# Substitutions in a minibinder against a SnoaL-like domain protein

The starting design is a 64-residue minibinder that rests its first two helices, and the loop between them, against a SnoaL-like domain protein from Gammaproteobacteria. All structures and binding changes described here come from computer modelling, not from the lab.

Target: MTDQIDTADHILELERMTSRLLATGDVDKMMEYMAEDVKLLNPGMELLVGNHHEKEGLEAARDTEGLDMSFQPTGAEISSSGDMAFAYGEISMKLPDGSQQTEKYVTIWRKKHGKWQVVLQARNANE

Starting design: MKKEREEIKKLYKLMKIFGLSPEAILSVLMKSPYADYVKYLLKEKGMTPKEAIEEVIKKIEEEE

This is the structural model for those sequences.
């Protein structure tokens, strides 16, 4: 029996589901998919470690009038062992002044004790 | 004015933990009551966008 029980399509489903959680502002549910020690490689700043940073940022973004953030996964690949994967895609942001910004991103997923969580996110501004 | 200060603090938090660009935040500040202060900080004090935003946050905290 193999250790792998998931596919790249399953990782894309996780990405699409978390995209919907972002869209509805369900930060608490989103945090269930973030490893406690997630590594956040955000543009123009030092490495952050800890999902409390992501929670705080997502709450601030949800609560900022005129800010609209969304992401769309493009693809995913899963390791031969079936316990590591990455997904990548695009991020769109509409700022309170009506301007727009775009980024591309990668997320690294790890399966541990039957559960997939994000262990690393990296974002890179297109401009 | 109290509501506007809270919104600016949220944008600052986004810069510090989500990497929202300082330039994007400045464009929002230039449409706020702090616009003239920001212009002064950039032009007369020679601050970077990030430094200017930090000074605006300090001013807001002093006002509170």
């Amino acid at each position: 029996m193999t250790d792998q029980i998931d596919t790249a399509d399953h990782i894309l489903e996780l990405e699409r589901m978390t995209s919907r959680l972002l869209a509805t502002g369900d930060v608490d549910k989103m945090m269930e998919y973030m490893a406690e020690d997630v590594k956040l490689l955000n543009p123009g700043m030092e490495l952050l470690v800890g999902n409390h940073h992501e929670k705080e940022g997502l709450e601030a973004a949800r609560d900022t009038e005129g800010l609209d953030m969304s992401f769309q996964p493009t693809g995913a690949e899963i390791s031969s062992s079936g316990d590591m994967a990455f997904a990548y895609g695009e991020i769109s942001m509409k700022l309170p002044d009506g301007s727009q910004q775009t980024e591309k991103y990668v997320t690294i997923w790890r399966k541990k004790h039957g559960k997939w969580q994000v262990v690393l996110q990296a974002r890179n501004a297109n401009e | 004015m109290k509501k506007e200060r809270e919104e600016i603090k949220k944008l600052y938090k986004l810069m510090k933990i989500f990497g929202l660009s300082p330039e994007a935040i400045l464009s929002v500040l230039m449409k706020s009551p702090y616009a003239d202060y920001v212009k002064y900080l950039l032009k007369e004090k020679g601050m970077t966008p990030k430094e200017a935003i930090e000074e605006v946050i300090k001013k807001i905290e002093e006002e509170e």

On binder helix 1, Lys10 hydrogen bonds to the backbone of target Asp63, and Lys13 forms a salt bridge with target Glu56. Binder Leu14, Ile17 and Phe18 lie along the target helix bearing Glu56, Gly57, Leu58, Ala60 and Ala61. In the binder's loop, Ser21 hydrogen bonds to target Gln101. Helix 2 presents Ala24, Ser27, Val28 and Lys31 to the target stretch from Leu95 to Asp97.

Each step makes one substitution in the binder and is compared with the reference, the best design up to that point.

## 1. p.Phe18Thr

Problem: What does p.Phe18Thr, at the end of helix 1, do to the starting design?

Solution: It is predicted to be strongly deleterious and is dropped. Phe18 lays its ring against target Gly57, Leu58 and Met69, while its backbone hydrogen bonds to target Arg123. With threonine there is no reliable pose. The short side chain probably cannot fill the ring's space.

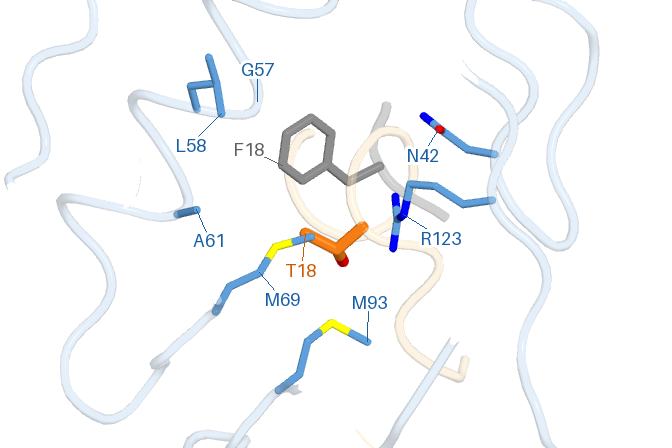
p.Phe18Thr near target Gly57, Leu58, Met69 and Arg123, with the old side chain in gray, the new one in orange and target residues in blue. These views use one predicted model apiece and draw its polar contacts as dashes; the text counts only contacts that most of the models share.

## 2. p.Leu11Tyr

Problem: How does p.Leu11Tyr, in the middle of helix 1, compare?

Solution: It ranks worse, so leucine stays. Leu11 only grazes target Thr64 and Pro96, whereas tyrosine presses against both. Some neighbours gain packing too, but binder Lys13, Val28 and Lys31 lose their links to target Glu56, Pro96 and the Asp97 backbone, respectively. The ring may win its contacts by nudging the binder out of place.

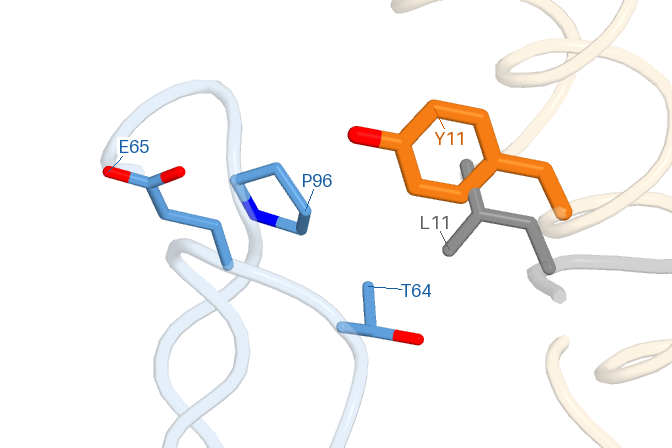
p.Leu11Tyr beside target Thr64, Glu65 and Pro96.

## 3. p.Leu14Arg

Problem: What follows when p.Leu14Arg puts a positive charge on helix 1?

Solution: By the model, the design is much less likely to bind, and the reference stands. Leu14 sits against target Ala60 and Ala61, while the arginine variant cannot be placed with confidence. Alanine methyl groups suit a hydrophobic partner and offer nothing to offset a charge.

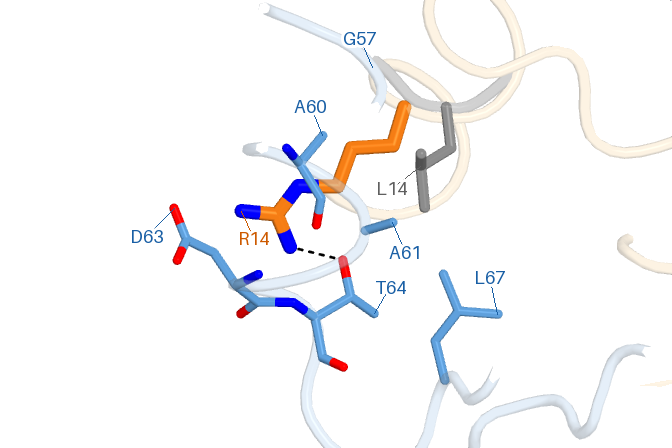
p.Leu14Arg among target Gly57, Ala60, Ala61, Thr64 and Leu67.

## 4. p.Leu14Lys

Problem: How does lysine fare at the same position, in p.Leu14Lys?

Solution: It ranks far worse than the reference and is discarded. Leucine's fit against target Ala60 and Ala61 again gives way to an uncertain pose. Lysine is slimmer than arginine, which suggests that their shared charge and length matter more than the shape of the tip.

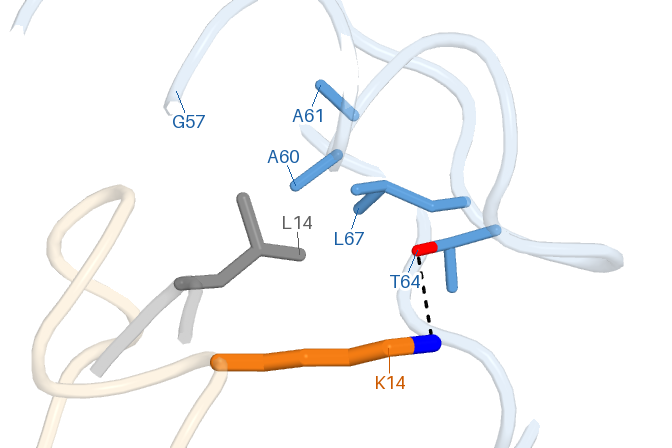
p.Leu14Lys near target Ala60, Ala61, Thr64 and Leu67.

## 5. p.Gly19Ser

Problem: What is the effect of p.Gly19Ser in the loop after helix 1?

Solution: The substitution is predicted to be deleterious and is not kept. Gly19 just brushes target Asn42, Pro43, Met45 and Arg123, and serine yields no dependable pose. Glycine may allow a backbone turn, or a close approach to the target, that even a small side chain hinders.

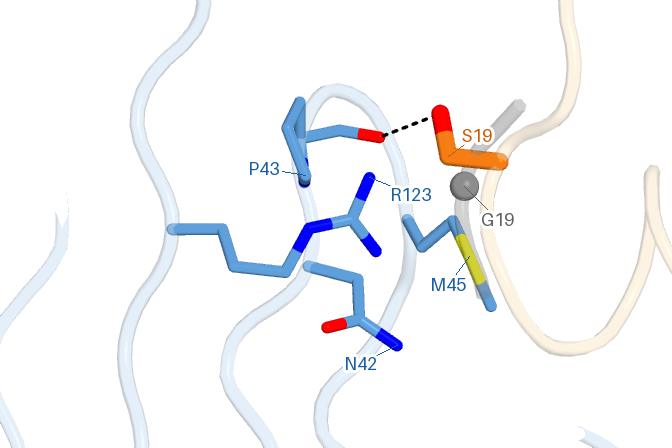
p.Gly19Ser next to target Asn42, Pro43, Met45 and Arg123.

## 6. p.Phe18Tyr

Problem: What happens when p.Phe18Tyr adds a hydroxyl to the ring?

Solution: The design ranks better and becomes the reference. Like phenylalanine, Tyr18 rests against target Gly57 and Met69 and bonds through its backbone to target Arg123. It now also packs against target Glu54 and hydrogen bonds to that residue and to the Leu58 backbone. Binder Leu11 gains target Pro96, and binder Leu14 gains target Thr64 and Leu67, although binder Ser21, Ser27 and Lys31 lose hydrogen bonds. The likely advantage is a ring that still fills the site while its tip finds polar partners.

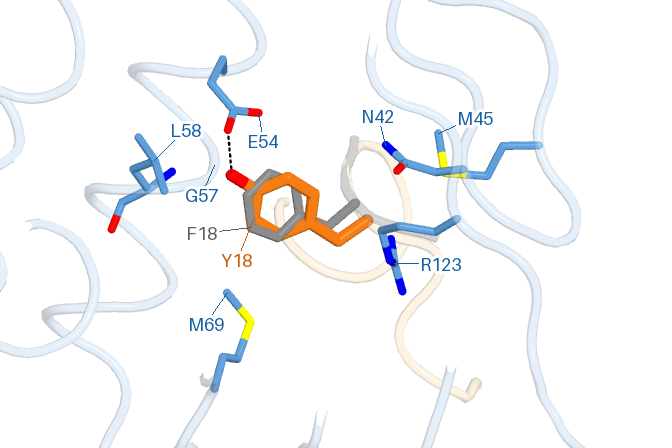
p.Phe18Tyr among target Glu54, Gly57, Leu58, Met69 and Arg123.

## 7. p.Leu11Phe

Problem: With Tyr18 in place, how does p.Leu11Phe perform?

Solution: The model finds it much less likely to bind, and Leu11 is retained. Leucine now leans on target Pro96, but phenylalanine produces no trustworthy pose. Taken with the tyrosine result, this suggests that an aromatic ring is too bulky or rigid here.

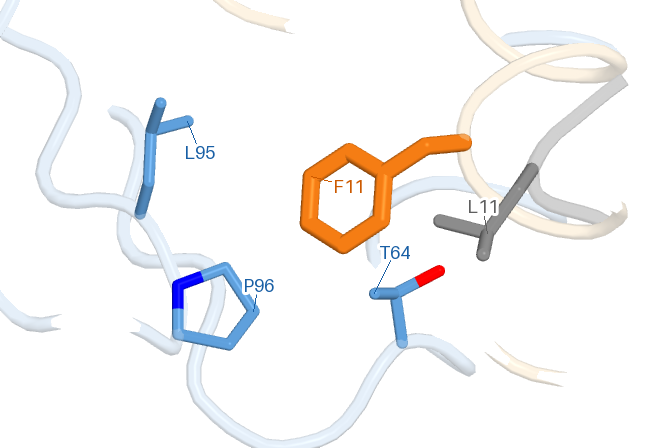
p.Leu11Phe near target Thr64, Leu95 and Pro96.

## 8. p.Ile17Asp

Problem: What does an acidic residue do late in helix 1, as in p.Ile17Asp?

Solution: A strongly deleterious effect is predicted, so the reference is unchanged. Ile17 covers target Glu56 and Gly57, and its backbone hydrogen bonds to target Asn42. Aspartate leaves the pose unresolved. It plausibly removes hydrophobic cover while bringing a negative charge close to that of Glu56.

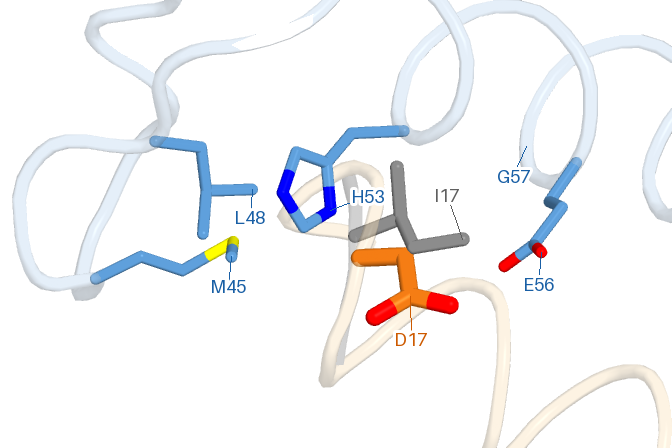
p.Ile17Asp beside target Met45, Leu48, His53, Glu56 and Gly57.

## 9. p.Ala24Phe

Problem: How does the design respond to p.Ala24Phe, early in helix 2?

Solution: It ranks far worse, and alanine stays. The methyl group of Ala24 meets target Leu95, whereas the phenylalanine variant has no convincing pose. Leucine is normally a good partner for a ring, so the difficulty is probably lack of room.

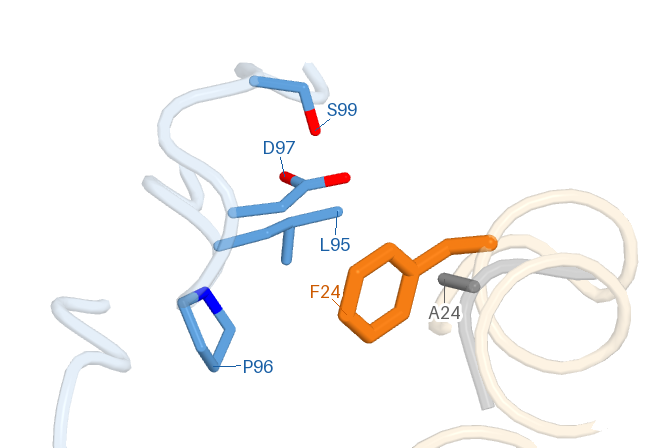
p.Ala24Phe near target Leu95, Pro96, Asp97 and Ser99.

## 10. p.Leu11Gln

Problem: What comes of a polar amide at position 11, in p.Leu11Gln?

Solution: This step is predicted to be highly deleterious and is set aside. Leu11 touches target Pro96, and with glutamine the binder is not reliably placed. Since two rings and an amide all trail leucine, the position seems to need both moderate size and hydrophobic character.

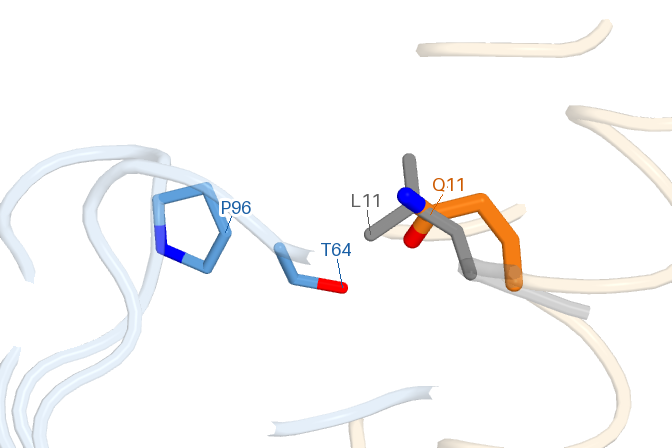
p.Leu11Gln beside target Thr64 and Pro96.

## 11. p.Tyr18Ala

Problem: What happens when p.Tyr18Ala trims the side chain to a methyl group?

Solution: The design ranks far worse, and Tyr18 remains. Alanine keeps the backbone bond to target Arg123 but loses tyrosine's contacts with target Glu54, Gly57, Leu58 and Met69. Elsewhere, binder Lys10, Leu14 and Ile17 lose contacts while Leu20, Ala24 and Val28 gain some. As with threonine, the missing ring is the likely cause, and the backbone bond evidently cannot compensate.

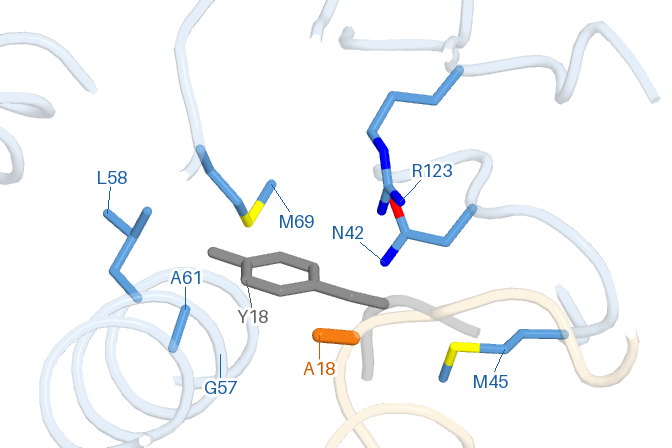
p.Tyr18Ala among target Gly57, Leu58, Met69 and Arg123.

## 12. p.Ala24Glu

Problem: How does p.Ala24Glu, a negative charge on helix 2, turn out?

Solution: Predicted binding becomes much less likely, so it is not adopted. Alanine's contact with target Leu95 is replaced by an uncertain pose. Both glutamate and phenylalanine are larger than alanine, pointing to crowding, and the nearby target Asp97 may also repel the acid.

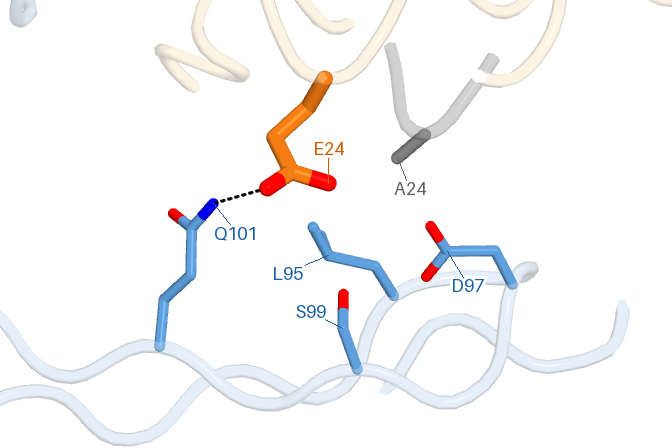
p.Ala24Glu near target Leu95, Asp97, Ser99 and Gln101.

## 13. p.Ile17Phe

Problem: What does exchanging an aliphatic side chain for an aromatic one do in p.Ile17Phe?

Solution: It ranks far below the reference, which keeps Ile17. Isoleucine fits against target Glu56 and Gly57, but the ring gives no credible pose. With aspartate also disfavored, the site appears to need a compact shape as well as a nonpolar surface.

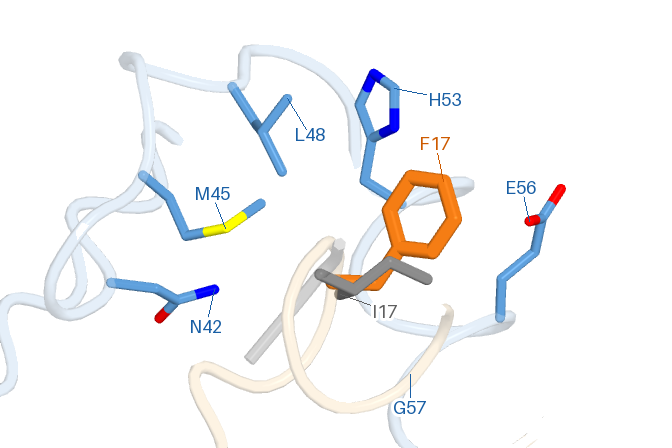
p.Ile17Phe beside target Asn42, Met45, Leu48, Glu56 and Gly57.

## 14. p.Glu7Arg

Problem: What is the result of reversing a charge on helix 1 with p.Glu7Arg?

Solution: It is predicted to be roughly neutral, and the reference stays. Glu7 only skims target Asp63, Thr64 and Glu65, while arginine reaches target Pro96. Binder Lys10, Leu20 and Ala24 gain packing on target Thr64, Met93 and Gln101, respectively. Binder Lys10, Leu14 and Ile17 give up contacts with target Asp63, Leu67 and Asn42. This position probably tolerates either charge because it lies at the rim.

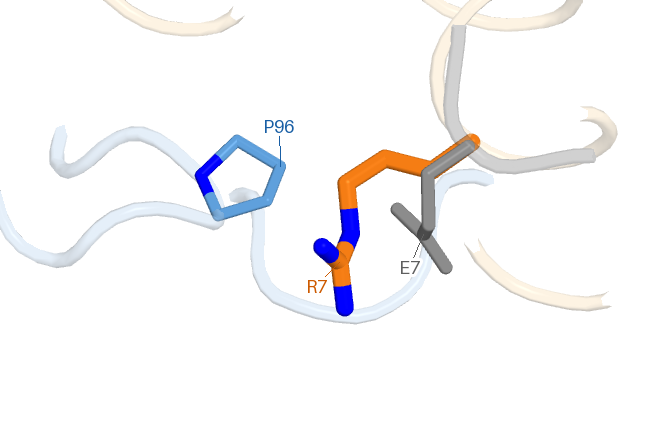
p.Glu7Arg near target Pro96, with the old binder laid onto the new pose.

## 15. p.Glu23Leu

Problem: How does p.Glu23Leu, near the start of helix 2, affect the ranking?

Solution: The design ranks better and takes over as the reference. Neither glutamate nor leucine makes a stable contact with the target. Binder Glu7, Lys10 and Tyr18 gain packing on target Pro96, Thr64 and Leu58, respectively, and the same contacts disappear as in step 14. These shifts do not clearly explain the gain. Leucine may steady the helix, or removing an acid may help near an acidic target.

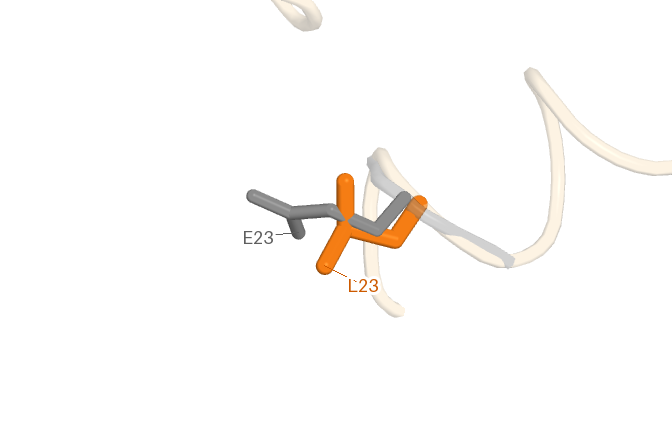
p.Glu23Leu, with the old binder laid onto the new pose and no target residue close enough to draw.

## 16. p.Leu11Phe

Problem: How does p.Leu11Phe fare in a reference that now carries Leu23?

Solution: Once more it is predicted to be strongly deleterious, and it is dropped. Leucine lies against target Pro96, and phenylalanine leaves the pose in doubt. The repeat supports the inference that a ring fits this position poorly.

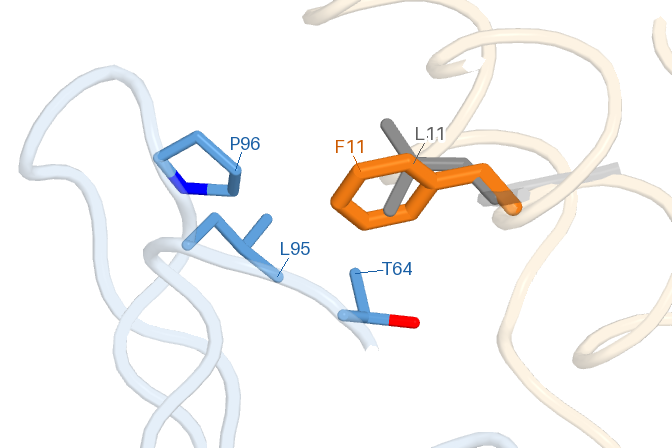
p.Leu11Phe beside target Thr64, Leu95 and Pro96.

## 17. p.Met30Lys

Problem: What does p.Met30Lys do farther along helix 2?

Solution: By the model, the design is more likely to bind, and Lys30 is carried forward. Neither side chain touches the target consistently, so contacts do not account for the result. Lysine may suit an exposed position better, or add distant attraction to the acidic target.

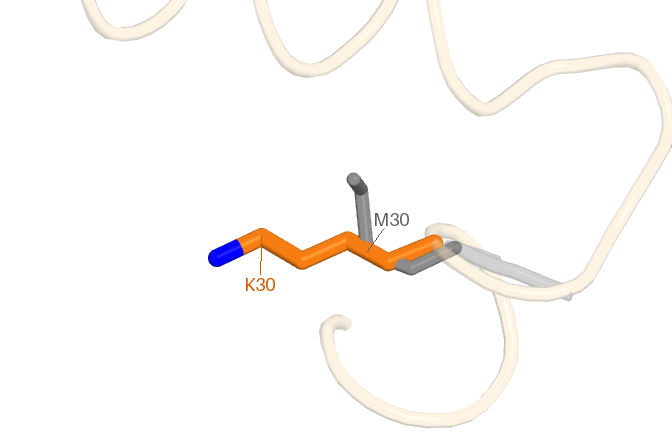
p.Met30Lys, with no target residue close enough to draw.

## The final design

The best design combines p.Phe18Tyr, p.Glu23Leu and p.Met30Lys. It ranks far better than the start, and its interface is predicted with confidence.

Final design: MKKEREEIKKLYKLMKIYGLSPLAILSVLKKSPYADYVKYLLKEKGMTPKEAIEEVIKKIEEEE

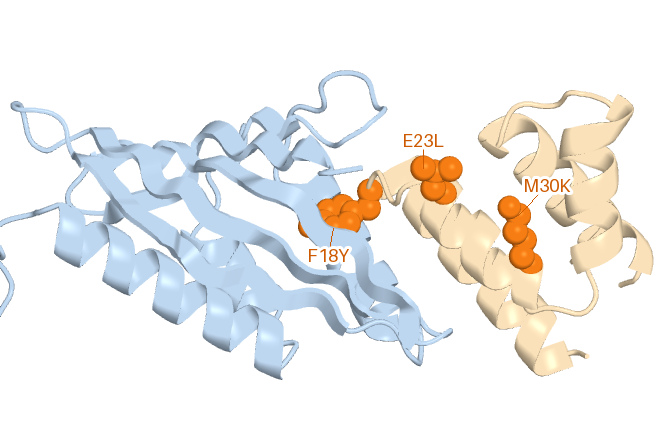
The whole final complex, with the target in pale blue, the binder in pale orange and the side chains that differ from the start as orange spheres.

## What this target wants from a binder

The predictions favor an aromatic anchor at binder position 18. Tyrosine ranks best of those tried, lying against target Gly57, Leu58, Met69 and Arg123 and hydrogen bonding to Glu54. Around it they favor medium aliphatic side chains on the binder: Leu11 against target Pro96, Leu14 against target Ala60, Ala61 and Thr64, and Ile17 against target Glu56. Small residues are preferred at binder Gly19 and at Ala24, which faces target Leu95 and Gln101.

Polar contacts edge the modelled interface. Binder Lys10 bonds to the backbone of target Asp63, and binder Ser27 and Lys31 meet target Asp97 with a hydrogen bond and a salt bridge, though no step tests these positions. Away from direct contact, the predictions favor Leu23 and Lys30, both of which make the binder's net charge more positive. The neutral result at position 7 shows that such a shift is not always enough.

The predictions argue against shrinking position 18, enlarging 19 or 24, placing rings at 11 or 17, and putting an amide at 11, a positive charge at 14 or an acid at 17.